User: The target is ferredoxin, with this sequence: MAKVTHDKETCIGCGACASVCEKFWEMNDEEGKSVLKGAKKNPETGFEELEVESEEDIKCNQEAADSCPVNCIKVEK

The starting binder is: SGLAERLVNSGDPRGRRLAARLLDIYSAAAPRHERTAEMLTRELARLGPAAAGSPRYRRARRERDMYRRAVDQERRWVAELRRLLNQ

The predicted pose of the binder on its target:
């Protein structure tokens, strides 16, 4: 089990995360930022958060995190 | 270097296709982000050093620095992806 977080304020919307991990990441053209599908917003931080369990889903999200030029995605096991 | 190498050297043709797509994404993003950083540089100049303590100036400076770092990273990844895909 791992926790995926997205600091949307820092996100610059480059689109790489949606390319490497389509299952969990898509682009919102109105905001110019990526969106973590199925995430809940943490009201204290403003971050999107989602828990993922399978090793495949963890790897997909880690690749999304590795693709971000501003490091707005974290995966914590 | 880690993600690009893993994608290109995975032995899965999907990995090379993703690497090529990432190359296109970063190649298009870097000049776009550079223009944003230039716009913010002009905004900071327009506001002037007397405004440096203001929240508006500090926000613009943080954003410009973030876009500059992103451009540097994107261009490094473009160079790495080109090298790996041409092997």

Advisor: All structures and binding effects discussed here are inferred by computation, not observed in experiments.

User: Is binding impaired by A4H+R21K in the binder?

Advisor: No, it's predicted to be enhanced. Position 4, in the first helix, makes no steady contact as either residue. In the second helix, R21 had a hydrogen bond to target S19 and a salt bridge to target E22, whereas K21 simply rests against S19. Binder L18 also reaches S19, while binder I25 leaves target G15. These changes don't readily explain the gain. The mutant becomes the parent sequence, on which further substitutions are made.

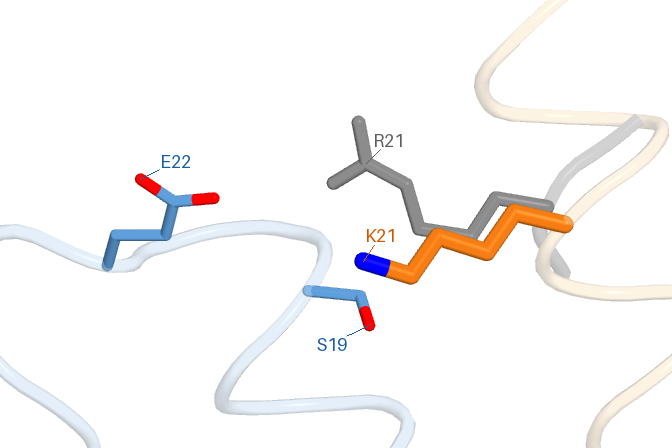
R21K near target S19 and E22, with the old side chain gray, the new one orange and target residues blue. Only one of the repeated predictions is pictured each time, with dashes for its possible hydrogen bonds; a bond that most other predictions lack is treated as absent in the text.

User: What happens to binding when the binder carries W77V?

Advisor: It probably deteriorates sharply. W77, in the third helix, lies against target S67, C68 and P69, and valine holds none of these contacts. A small branched side chain apparently cannot replace the broad indole ring, so W77 stays.

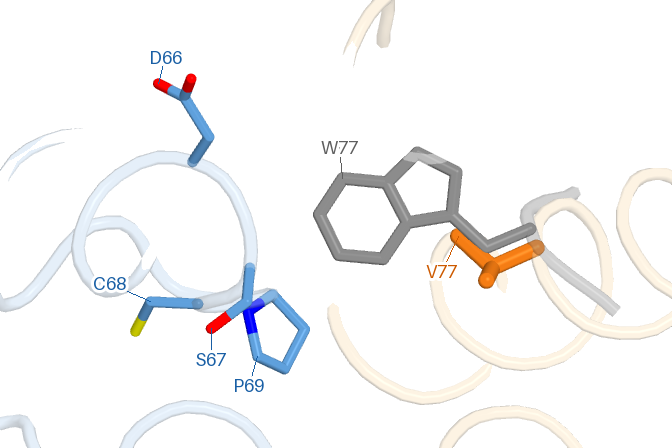
W77V with target D66, S67, C68 and P69.

User: Is K21R expected to be affinity-enhancing or affinity-reducing?

Advisor: Expected to be neither. The restored arginine only grazes target S19, where lysine packed, and binder L18 loses that contact. Either long, positive side chain seems acceptable. This hints that A4H contributed to the earlier gain, though no contact shows how. The parent sequence keeps K21.

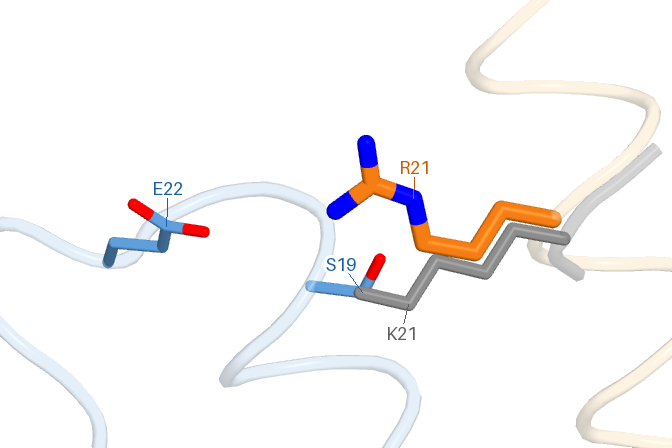
K21R beside target S19 and E22.

User: Is L3H+L22I+Y67L harmful or helpful to the complex?

Advisor: Very harmful, by prediction. In the first helix, H3 keeps leucine's contacts with target E63 and D66 and hydrogen-bonds to target S67. In the third, L67 still meets target I12. In the second, L22 sat against target A16 and V20, but I22 merely brushes S19 and V20. That looser fit may matter, though the three effects can't be separated. None is kept.

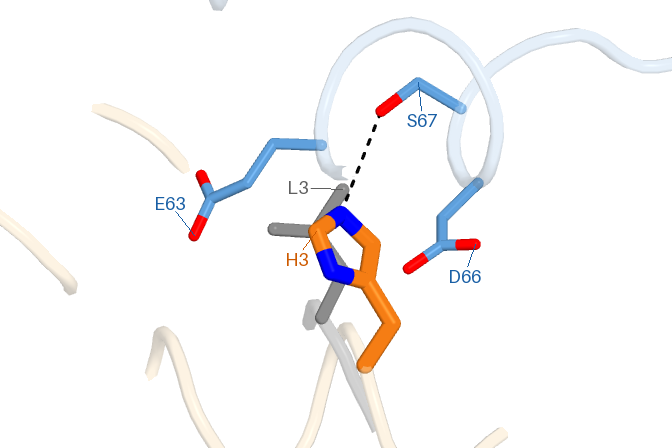
L3H with target E63, D66 and S67.

User: Would M66N+Y67I+A70Y hurt the binder's grip?

Advisor: Yes, it is predicted to weaken binding greatly. Along the third helix, M66 touched target T10 and Y67 touched target I12, and neither replacement holds a steady contact. Y70 packs against target I12 and V70, which alanine only skimmed. The bulky ring may displace its neighbors, or their shorter side chains may simply fall short. The parent sequence stands.

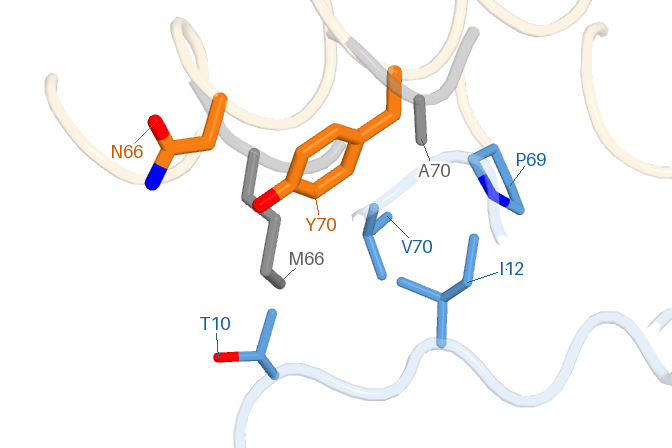
A70Y and M66N with target T10, I12, P69 and V70.

User: Is binding impaired by L3D+Y26S?

Advisor: Yes, severely in the prediction, which finds no reliable placement for the binder. In the parent sequence, L3 lies against target E63, D66 and S67, while Y26, in the second helix, covers target A16 and hydrogen-bonds to the backbone of target S67. Aspartate would bring negative charge beside two acids, and serine lacks tyrosine's reach. Either could be responsible, and both are dropped.

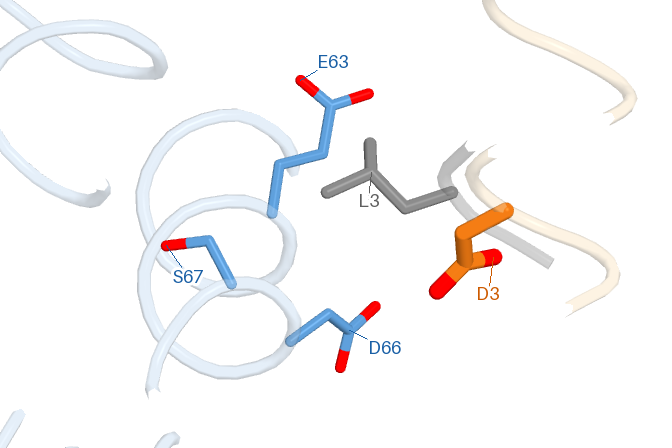
L3D laid onto the parent sequence's pose, near target E63, D66 and S67.

User: What happens to binding with L22Q?

Advisor: It probably stays level. Glutamine keeps leucine's packing against target A16 and V20 and adds hydrogen bonds to target S19 and the A16 backbone. Binder L18 loses S19 and V20, while binder I25 gains target G15. The new bonds may just offset the lost packing and the cost of taking an amide out of water. The parent sequence retains L22.

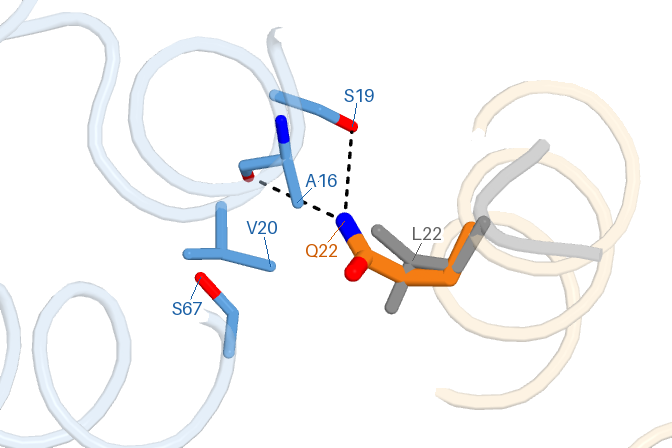
L22Q among target A16, S19, V20 and S67.

User: Is A70K expected to enhance or reduce affinity?

Advisor: Expected to reduce it greatly, and no trustworthy bound arrangement emerges. Binder A70 makes only glancing contact with target I12, P69 and V70. That suggests a tight, nonpolar space with little room for a long, charged side chain. Alanine stays.

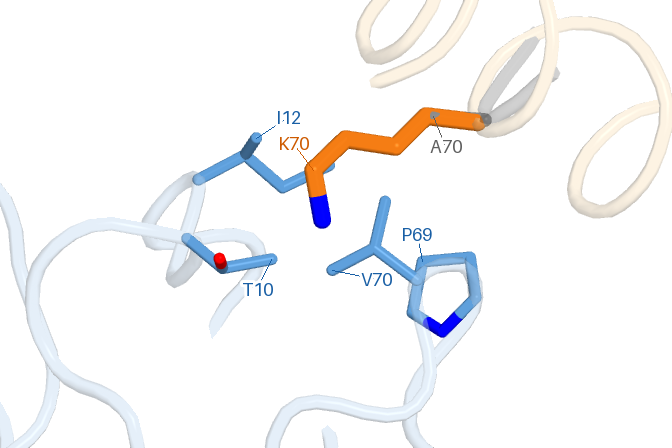
A70K superimposed on the parent sequence's pose, with target T10, I12, P69 and V70.

User: Is K21V+Y67P+A70L harmful or helpful?

Advisor: Predicted to be very harmful. V21 scarcely reaches target S19, and P67 gives up tyrosine's contact with target I12. L70 packs against target P69 and V70, but binder H33, M66 and E74 lose target I12, T10 and P69, respectively. Proline may distort the third helix, and leucine may wedge it away from the target. The mutant is discarded.

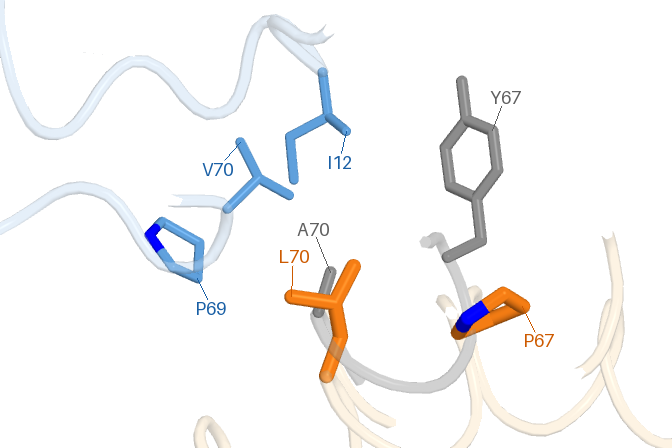
A70L and Y67P with target I12, P69 and V70.

User: Would R6K hurt the binder's grip?

Advisor: No, predicted binding holds steady. R6, in the first helix, formed a salt bridge with target D66 in the starting design but hardly touches it in the parent sequence. Lysine makes no steady contact, so little seems to be lost. R6 remains.

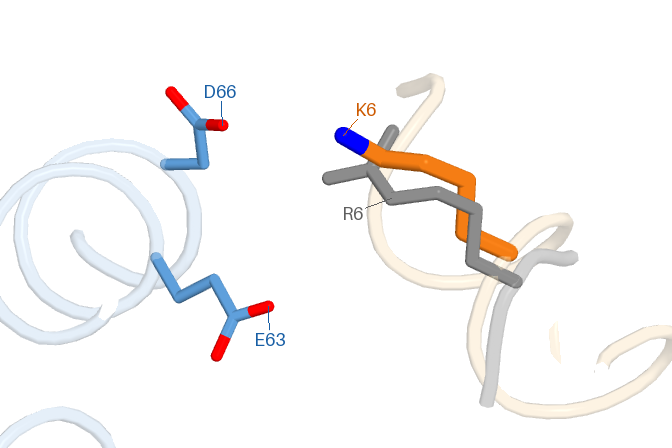
R6K near target E63 and D66.

User: Is binding impaired by L18G+Y67F+W77Q?

Advisor: Yes, it's predicted to be heavily impaired. G18 loses leucine's contacts with target S19 and V20, and glycine may also loosen the second helix. F67 still meets target I12. Q77 loses the tryptophan's hold on target S67, C68 and P69. Since W77V alone was so costly, that loss is a likely contributor. Nothing carries forward.

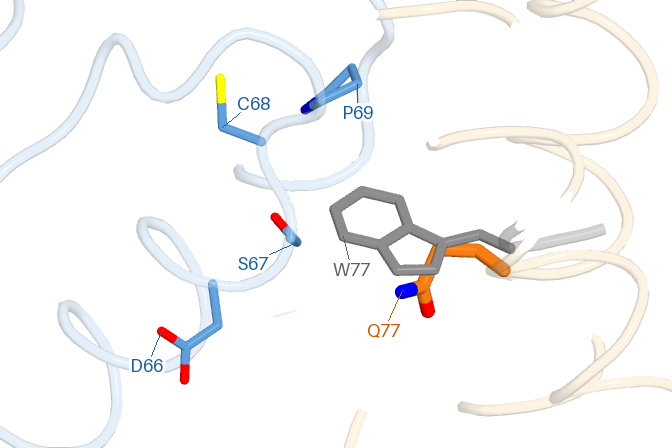
W77Q with target D66, S67, C68 and P69.

User: What happens to binding when the binder carries L3I+R32H+A70L?

Advisor: It probably deteriorates a great deal. I3 keeps target E63 and D66 but loses target S67. H32, in the second helix, gives up arginine's faint contact with target G13. L70 presses against target I12, P69 and V70, while binder L18, I25 and H33 lose target V20, A16 and I12, respectively. Bulk at position 70 may again shift the binder, though it isn't tested alone here. The parent sequence is unchanged.

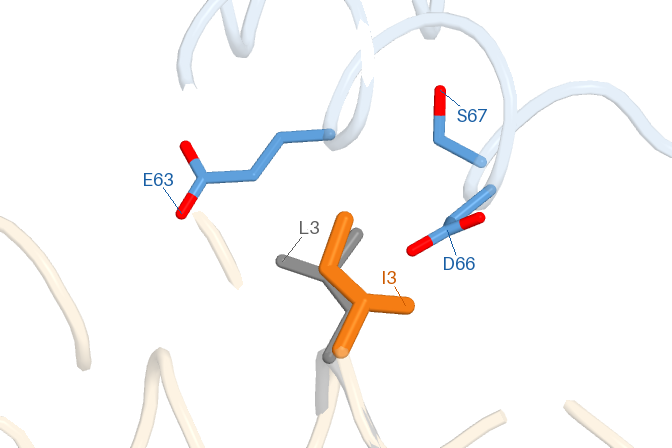
L3I beside target E63, D66 and S67.

User: Is E74N expected to be affinity-enhancing or affinity-reducing?

Advisor: Expected to be strongly reducing. Binder E74, in the third helix, rests on target P69, which the shorter asparagine hardly reaches. Binder I25 also loses target A16. Reach may matter, or asparagine may suit the helix less well, but the contact changes are modest for so large a drop. E74 stays.

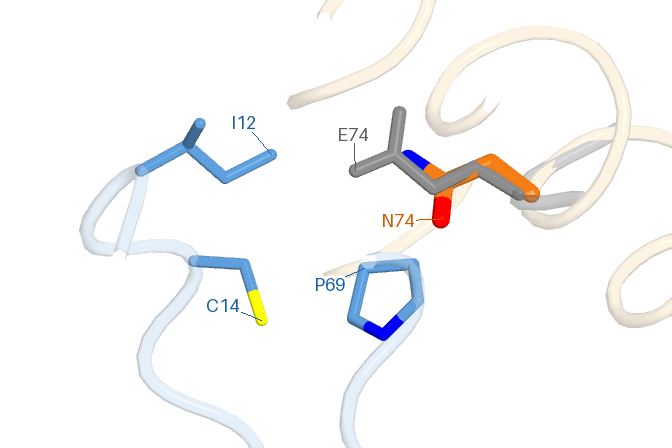
E74N with target I12, C14 and P69.

User: Is M66K harmful or helpful to the complex?

Advisor: Helpful, according to the prediction. Binder M66 touched only target T10. Lysine packs against both T10 and I12 and hydrogen-bonds to the backbone of target E9 and T10. Its carbon chain can serve much as methionine's did while its amino group reaches carbonyl oxygens, apparently outweighing the like charge of nearby target K33. This mutant becomes the parent sequence.

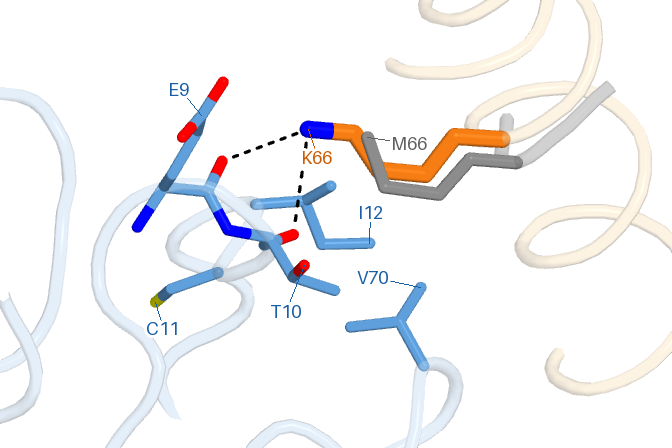
M66K with target E9, T10, C11, I12 and V70.

User: Would E74L+W77H hurt the binder's grip?

Advisor: Yes, modelled binding is far weaker. L74 still rests on target P69, but H77 only skims target D66, S67 and P69, losing tryptophan's close fit. Binder K66 also loses its hydrogen bond to target T10, and binder I25 leaves target A16. The smaller ring is a plausible cause, though E74L may share the blame. Neither is adopted.

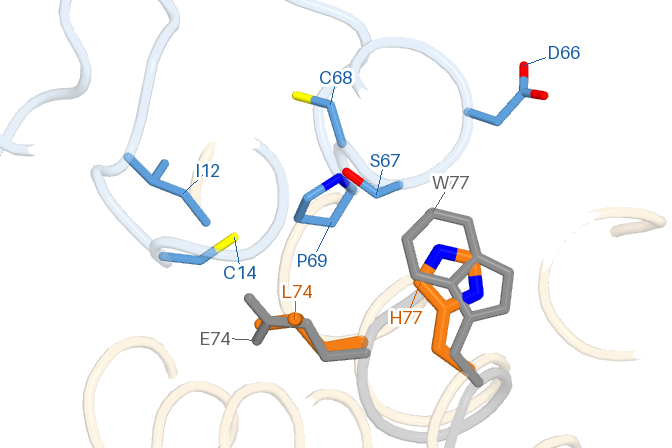
W77H and E74L with target I12, C14, D66, S67, C68 and P69.

User: Is binding impaired by L22P+A70Q?

Advisor: Yes, the predicted impairment is large, and the binder's position becomes uncertain. Proline replaces the leucine that covered target A16 and V20 and could kink the second helix. Glutamine could crowd the space by target I12, P69 and V70. Both are plausible causes, and both are left behind.

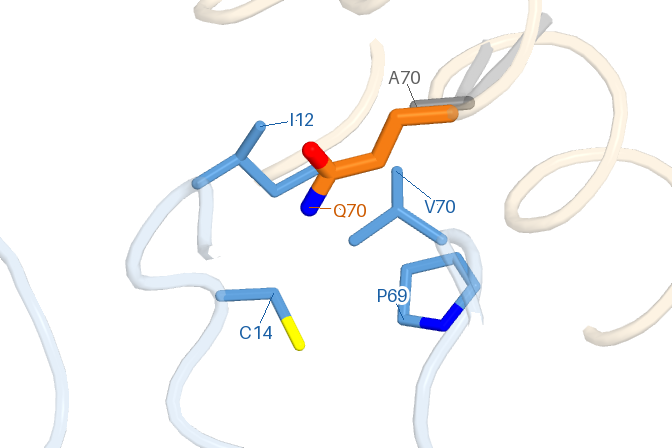
A70Q overlaid on the parent sequence's pose, near target I12, C14, P69 and V70.

User: What happens to binding with L22E?

Advisor: It probably deteriorates sharply. The binder's new glutamate keeps target V20 but loses A16, and binder L18 loses target S19 and V20. Similarly sized glutamine was tolerated, so charge is the likely problem. A carboxylate is costly to bury and cannot donate the hydrogen bonds an amide can. L22 stays.

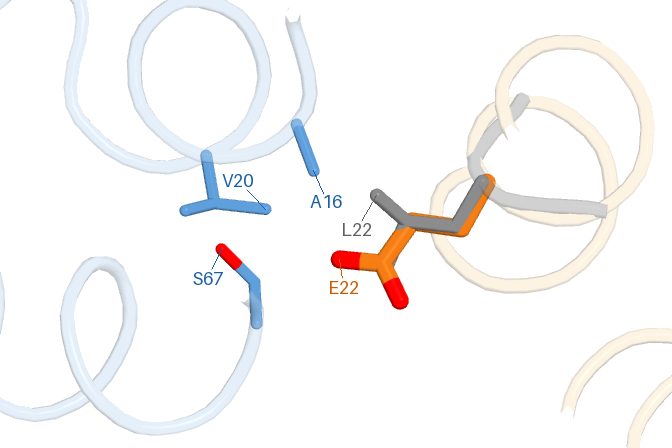
L22E with target A16, V20 and S67.

User: Is H33S expected to enhance or reduce affinity?

Advisor: Expected to do neither. Binder H33, in the second helix, lies against target I12 and C14, whereas serine just brushes I12. The ring's contacts seem to contribute little. With no clear gain, the parent sequence keeps H33.

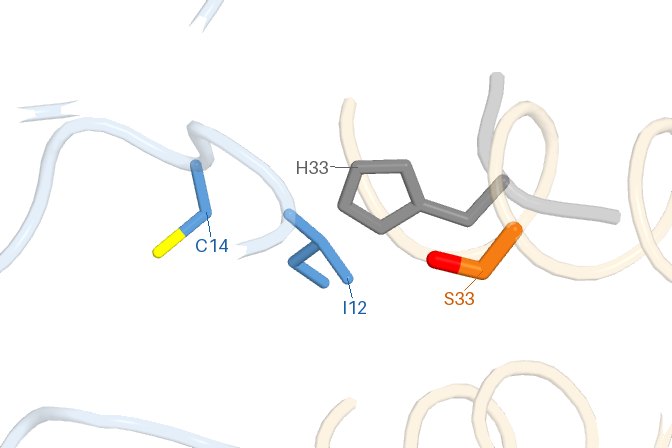
H33S near target I12 and C14.

User: Is K21R+A29S+H33S harmful or helpful?

Advisor: Predicted to be helpful. R21 hydrogen-bonds to target S19, where lysine only packed. S29, also in the second helix, settles against target C14, which alanine hardly reached, while S33 gives up C14 and only grazes target I12. K21R and H33S were each roughly neutral alone, so A29S or the combination may be responsible. All three are kept.

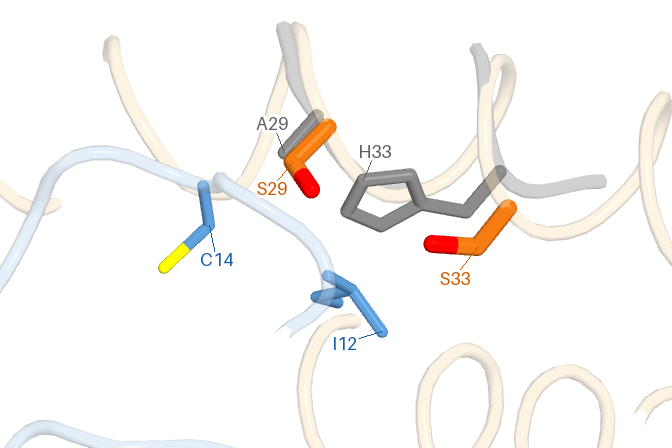
H33S and A29S with target I12 and C14.

User: Which design is best overall?

Advisor: That last mutant, which has a confidently modelled interface and is predicted to bind far better than the start. With R21 restored, its net substitutions are A4H+A29S+H33S+M66K.

Its sequence is: SGLHERLVNSGDPRGRRLAARLLDIYSASAPRSERTAEMLTRELARLGPAAAGSPRYRRARRERDKYRRAVDQERRWVAELRRLLNQ

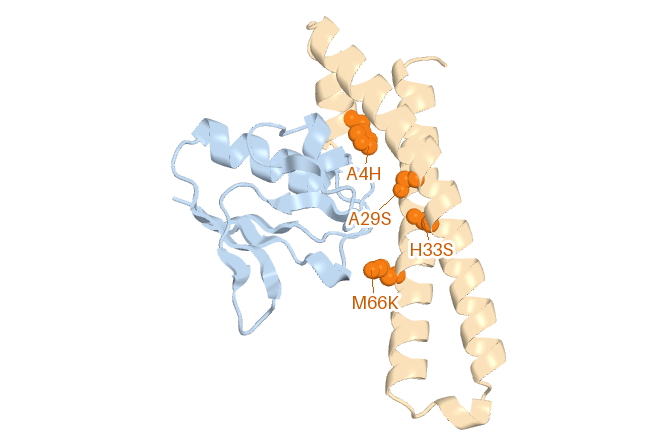
The final complex, with the target pale blue, the binder pale orange and side chains that differ from the start as orange spheres.

User: What does this target want from a binder?

Advisor: On the third helix, the predictions favor tryptophan at 77 across target S67, C68 and P69, glutamate at 74 against P69, and a small alanine at 70. They favor lysine at 66 to reach the backbone of target E9 and T10. Binder Y67 covers target I12, although it was never changed alone.

On the second helix, position 22 suits leucine or uncharged glutamine against target A16 and V20, and position 21 accepts arginine or lysine beside target S19. The best design pairs serines at 29 and 33, with S29 against target C14. It also retains binder L3, L18, I25 and Y26, whose individual contributions are untested, and H4, whose role is unexplained.

The predictions argue against shrinking W77, enlarging A70, asparagine at 74 and glutamate at 22. Proline within these helices and aspartate at 3, beside the target's acids, also look unfavorable, though they appeared only in combinations.